The starting design was an 88-residue helical minibinder set against a DUF5640 domain-containing protein from Lentilactobacillus. All structures and outcomes below were predicted, and none came from a binding measurement.

Target sequence: MKFWKPIVLSVAGLSLGLAAANPSQSQASARSIPTSLRGTWTGVYKTTNHGYPFTIKIAKYTLAQNNYKYHLKTTKNAKASNTFTLSSKPNKKGYWRFILTSSNDKMYLKRTTKNGRAALIRYSYDENHKPVVQYLYHH

Starting binder sequence: MTPREEAIKELEKVAKKVVKIGVKEAKKHPELSKKELVKKLEKLQVKELNKETKLLEKYLKKGFSDLSYLAVQADVMDAATNEFKKKI

This is the structural model for those sequences.
Amino acid sequence: MKFWKPIVLSVAGLSLGLAAANPSQSQASARSIPTSLRGTWTGVYKTTNHGYPFTIKIAKYTLAQNNYKYHLKTTKNAKASNTFTLSSKPNKKGYWRFILTSSNDKMYLKRTTKNGRAALIRYSYDENHKPVVQYLYHH
Amino acid sequence: MTPREEAIKELEKVAKKVVKIGVKEAKKHPELSKKELVKKLEKLQVKELNKETKLLEKYLKKGFSDLSYLAVQADVMDAATNEFKKKI
């Protein structure tokens, strides 16, 4: 398996600085993960010396990162820490917003094509609020 | 000790186990190149980390970021790969 080089996107107001919260959407959230995001996707966490591969599995109602499974938040599982919420529609740049309930971490996913391969671009933040951008390729 | 430091310490225990198993496996396969052995180790690393979902849950309950935990996993396992390369 080839390791992918991520494309770094600046946070300095370019792509996500325009994503102001839409307060009228507080009650509307996606009832399922969009079909375009579903599948098994392989990415790389960049390290000092090299990269470490990881896998995200996305189904209709679940997202698993290296087999740790998160469930779409509902009223029935509202107290569980292994849940996420999902924006009801993509933002202007085509990104779907996931919020991991346990940490309030935000993760943005967009379906794309990179080097002739089906891919997701993932935009997230580290613990210092600096952007991390990764390409995940279909398995 | 911070949750980050605790997570690193616990993940290093997993990494040490993986390197030990990987070195034993490498001795059984003198026909494999160092590159091939590293690829086998990386598959084992992923397999063993996938068994440790309760460890992730432990640190989420302590308020440690989900995404930062996964990045720490990567850092620890990358260091373990480097250690494995020195032993083979």

The binder's fourth helix lay across the target's strands, with Leu70, Ala74 and Met77 covering a patch around target Tyr45 and Tyr52. Binder Asp66 and Asp78 hydrogen-bonded to target Tyr70 and Thr47, respectively. Helices 2 and 3 met target Tyr52, Asn67 and Tyr68, while Arg4 in helix 1 formed a salt bridge with target Glu127.

The first mutant, L67I, changed a helix 4 leucine that touched target Asp105 and hydrogen-bonded to it through the backbone. It scored far above the start and became the working design. The binder shifted, and Ile67 settled against target Tyr45, Ser124 and Val132. The β-branched side chain probably fitted this partly nonpolar strand surface better.

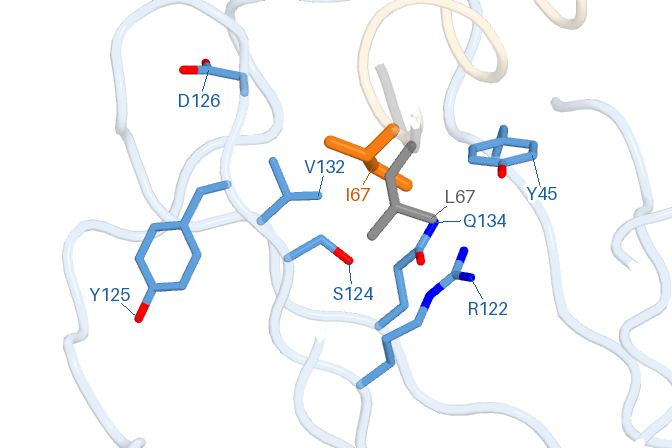
L67I near target Tyr45, Ser124 and Val132, with the old side chain overlaid in gray, the new one in orange and target residues in blue. Throughout, dashed lines are the polar contacts of just the one model drawn; a bond that most other predictions lack is treated as absent in the text.

L60M replaced a helix 3 leucine that rested against target Ser103. The calculation disfavored it. Met60 reached target Tyr70 and Leu100 as well, but binder Asn50 lost its hydrogen bond to target Asn67. The added reach may not have repaid that loss and the cost of ordering a flexible side chain.

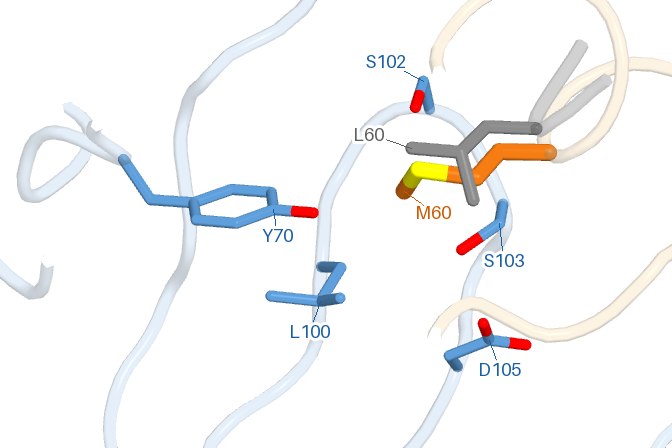
L60M beside target Tyr70, Leu100 and Ser103.

In L56F, the helix 3 leucine contacting target Tyr68 became aromatic. The score was essentially unchanged, and Leu56 was retained. Phe56 met the same tyrosine, suggesting that either hydrophobic side chain could supply this contact.

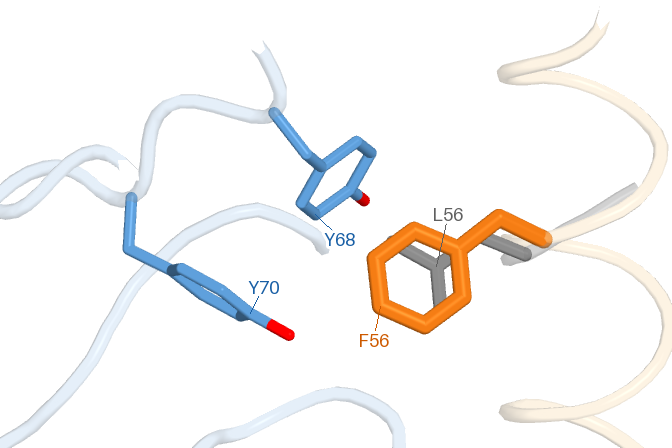
L56F with target Tyr68 and Tyr70.

D75L replaced a helix 4 aspartate that touched target Thr47 and hydrogen-bonded to both the backbone and side chain of target Thr48. This was predicted to weaken binding greatly. The binder could no longer be placed reliably, plausibly because a leucine side chain cannot accept hydrogen bonds from that loop.

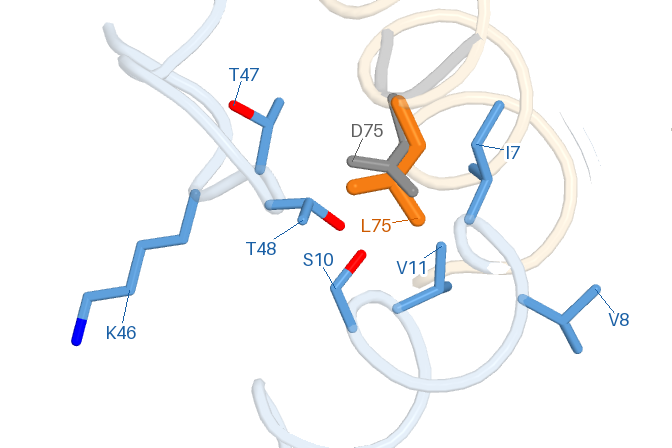
D75L overlaid on the earlier pose, near target Thr47 and Thr48.

L60N+I67R altered two binder residues, one touching target Ser103 and the other target Tyr45, Ser124 and Val132. The pair was inferior by the score. In a shifted pose, Asn60 met target Ser102, while Arg67 lay against target Ser124 and Tyr125 and bonded through its backbone to target Asp105. Loss of nonpolar contact at position 67 may have contributed, although neither mutation was tested alone.

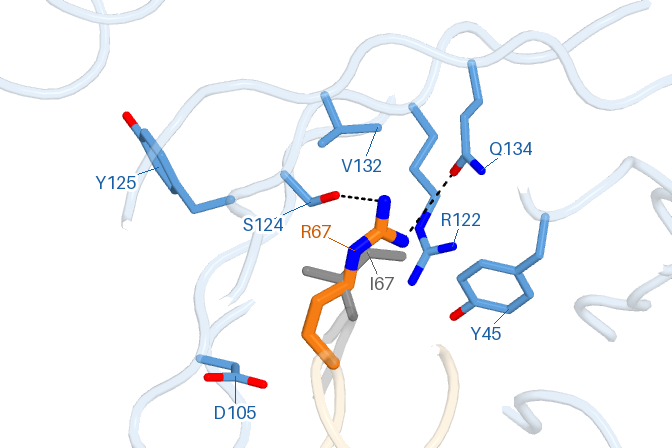
I67R among target Tyr45, Asp105, Ser124 and Tyr125.

D75L+A79I combined removal of the carboxylate bound to target Thr48 with enlargement of a helix 4 alanine that grazed target Asn49. It scored far below the working design, and no dependable pose emerged. D75L alone had behaved the same way, so the isoleucine evidently offered no rescue.

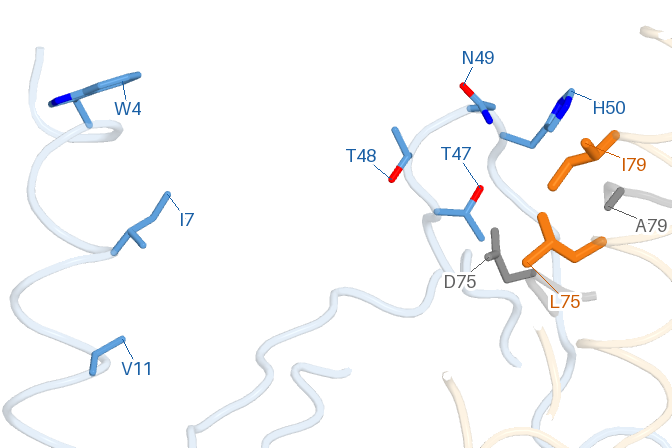
D75L+A79I near target Thr47, Thr48 and Asn49.

R4K exchanged the helix 1 arginine paired with target Glu127 for another positive residue. The calculation strongly disfavored the exchange. Lys4 kept the salt bridge, but binder Ser65 lost contacts with target Asp126 and Glu127, and binder Ile67 left target Tyr45. Charge alone seemed insufficient, and arginine's reach and broad guanidinium group may have mattered.

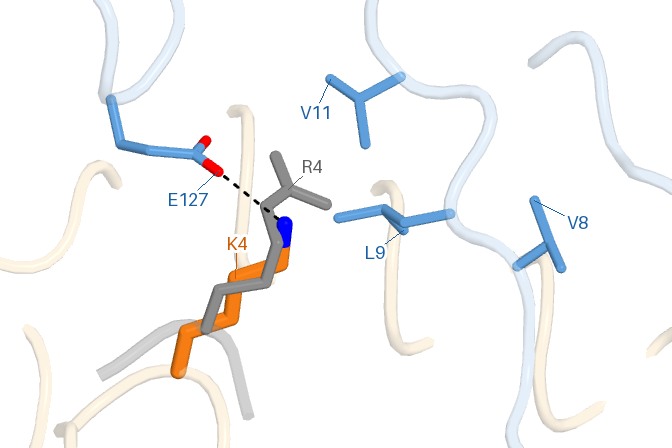
R4K with target Glu127, Val8 and Val11.

K16W put tryptophan at a helix 1 position that had no persistent contact with the target. It was predicted to impair binding severely and left the binder's placement uncertain. The contacts did not explain why.

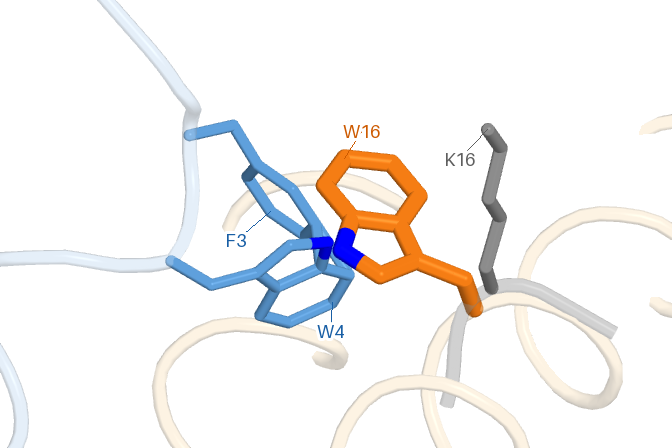
K16W overlaid on the earlier pose, near target Phe3 and Trp4.

L56Y+F64Y introduced tyrosines at the helix 3 contact with target Tyr68 and at a binder loop position lying against target Glu127. This mutant was far inferior by the score. Both contacts persisted and Tyr56 hydrogen-bonded to target Tyr70, but the binder moved and lost its Arg4 salt bridge and hydrogen bonds to target Tyr52 and Asn67. Since Phe56 had been tolerated, one or both added hydroxyls may have been responsible.

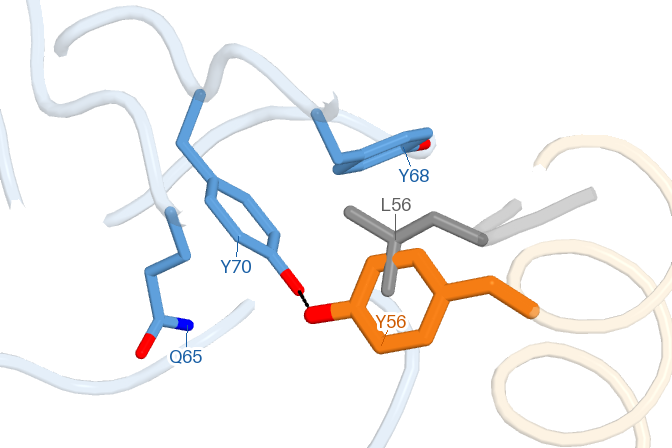
L56Y beside target Gln65, Tyr68 and Tyr70.

R4H placed histidine at the binder's salt bridge to target Glu127. It scored far below the working design, with no trustworthy pose. Histidine is short and mostly uncharged at neutral pH, so this result and R4K together suggested a need for both the charge and the geometry of arginine.

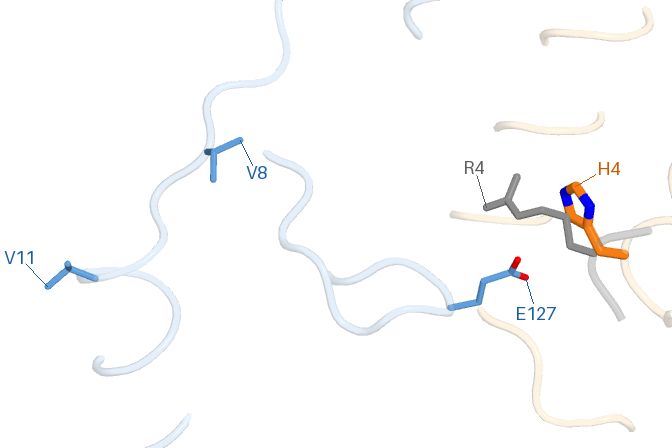
R4H with target Val8, Val11 and Glu127.

D75E lengthened the acidic side chain facing target Thr47 and Thr48 by one methylene. The mutation was predicted to strengthen binding and joined L67I in the working design. Glu75 preserved the hydrogen bonds to target Thr48 and also nestled against that residue. Taken with D75L, this suggested that the loop favored a carboxylate, which glutamate presented at a more comfortable distance.

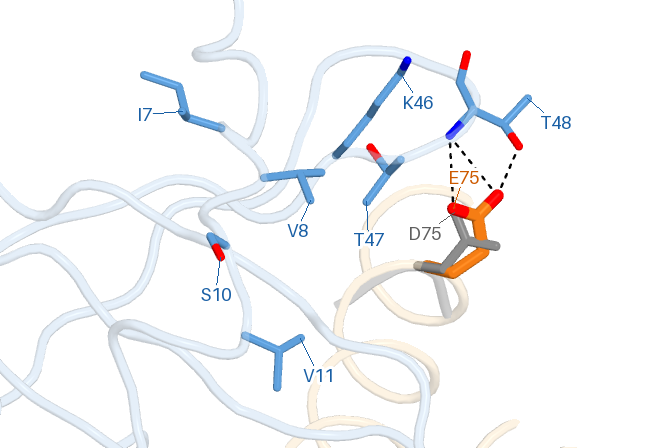
D75E next to target Lys46, Thr47 and Thr48.

S68H enlarged a helix 4 serine that hydrogen-bonded to the backbone and side chain of target Glu127. The mutant scored below the working design. His68 bonded to the backbone of target Tyr125, Asp126 and Glu127, but the pose shifted and binder Leu60, Phe64 and Ser65 each lost an interaction. The ring probably gained its bonds at the expense of the surrounding fit.

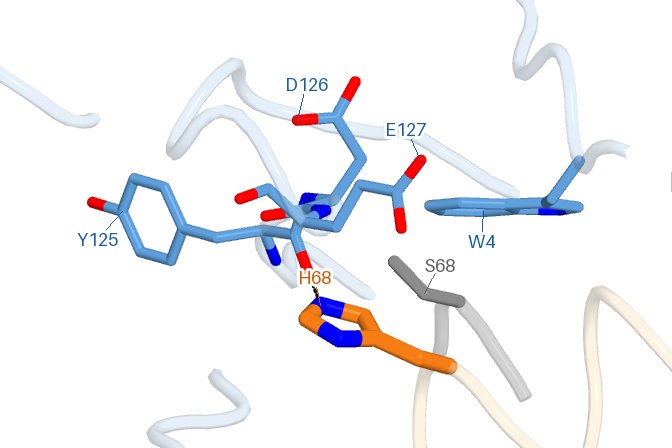
S68H alongside target Tyr125, Asp126 and Glu127.

N50S+F64R shortened the helix 2 asparagine bonded to target Asn67 and replaced the loop phenylalanine against target Glu127. A large loss of binding strength was predicted. Ser50 only brushed target Asn67, and Arg64 made marginal contact with target Ser103 and Asp105 without pairing with target Glu127. Either diminished contact could have contributed.

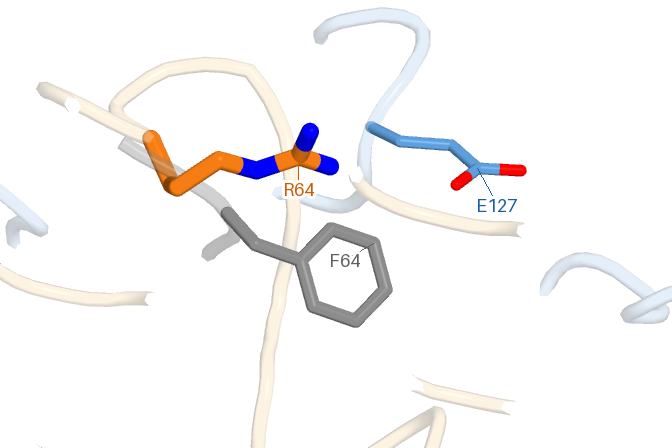
F64R and target Glu127.

Y59L changed a helix 3 tyrosine that made no sustained target contact. The calculation strongly favored it, and it was carried forward. Leu59 also stayed off the target, but binder Ser65, Asp66 and Leu70 gained contacts with target Asp105, Tyr70 and Tyr52, respectively. The benefit was presumably indirect, perhaps arising from how the binder's helices fitted together.

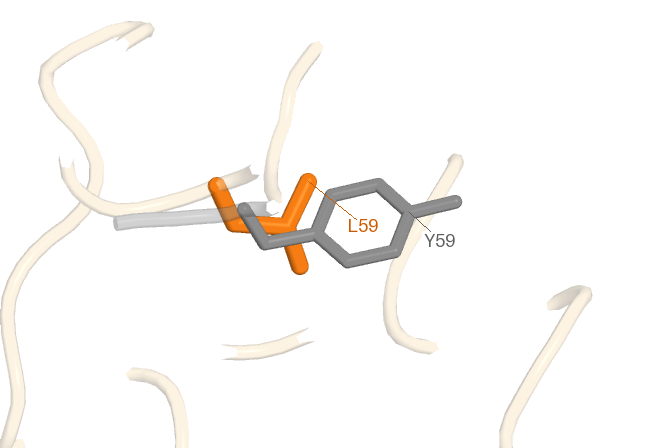
Y59L, with no target residue close enough to be drawn.

E42I+D66A removed two binder carboxylates. Glu42 in helix 2 had no stable partner, whereas Asp66 in helix 4 hydrogen-bonded to target Gln65 and Tyr70 and touched target Leu100. The pair was superior by the score and entered the working design. As the binder shifted, Ile42 met target His50 and Tyr52, binder Val46 reached target Pro53, and Ala66 kept only its backbone bond to target Asp105. New nonpolar contact may have helped, as may removing a negative charge near that aspartate, but the two mutations were not separated.

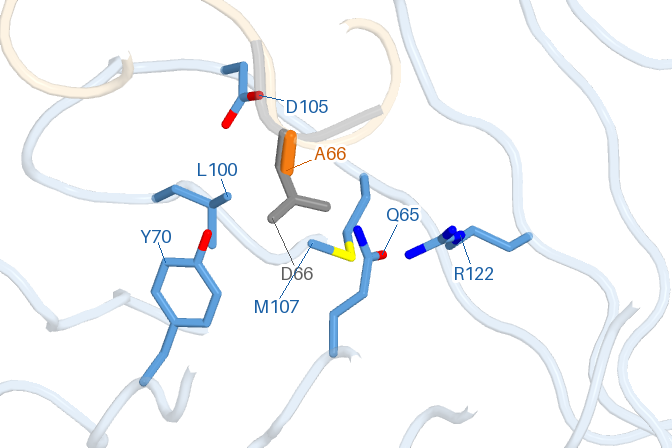
D66A among target Gln65, Tyr70, Leu100 and Asp105.

I8E placed a charge at a helix 1 position without a lasting target contact. It scored about level with the working design and was not kept. Glu8 likewise found no steady partner, consistent with a position that contributed little to the interface.

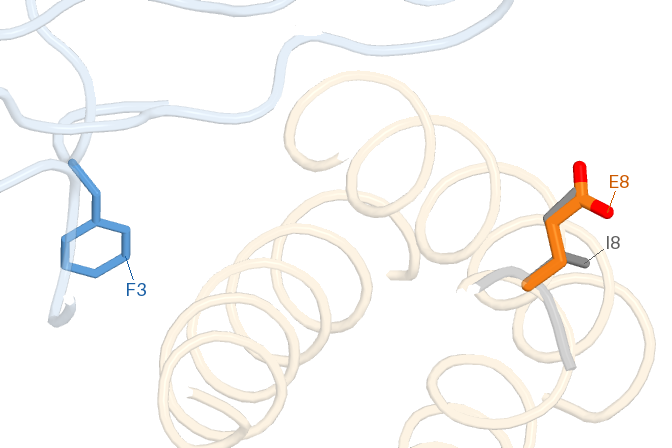
I8E near target Phe3.

The best design overall was E42I+Y59L+D66A+L67I+D75E, which scored far above the start and had a confidently predicted interface.

Final binder sequence: MTPREEAIKELEKVAKKVVKIGVKEAKKHPELSKKELVKKLIKLQVKELNKETKLLEKLLKKGFSAISYLAVQAEVMDAATNEFKKKI

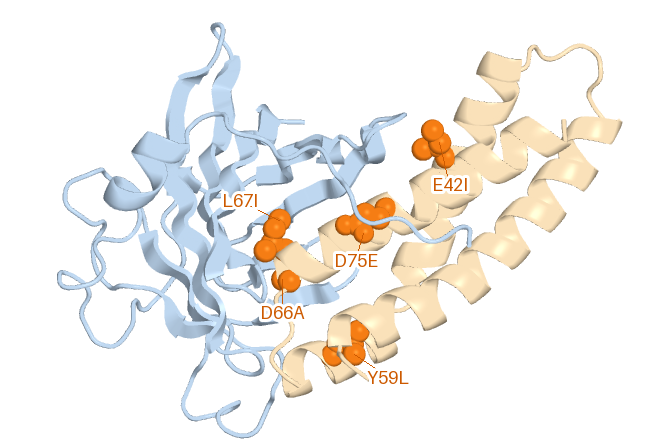
The final complex, with the target in pale blue, the binder in pale orange and side chains that differ from the start as orange spheres.

For this target, the predictions favored a nonpolar face on helix 4, with Ile67 against target Ser124 and Val132, and Leu70, Ala71, Ala74 and Met77 over the aromatic patch around target Tyr45 and Tyr52. Polar anchors flanked that face. On one side, a carboxylate at binder position 75, preferably glutamate, suited the target loop around Thr48, although in the final pose it was binder Asp78 that held this loop. On the other, binder Arg4 and the small Ser68 engaged target Glu127, with binder Phe64 alongside.

Elsewhere on the binder, the calculation favored leucine at 59 and 60, accepted leucine or phenylalanine at 56, and favored Ile42 and Ala66 as a pair. It disfavored lysine or histidine at 4, tryptophan at 16, methionine at 60, histidine at 68 and leucine at 75, as well as the double mutants that made Phe64 or Ile67 more polar. Extra local contacts were no guarantee of a predicted gain, since several mutants acquired them while giving up interactions elsewhere.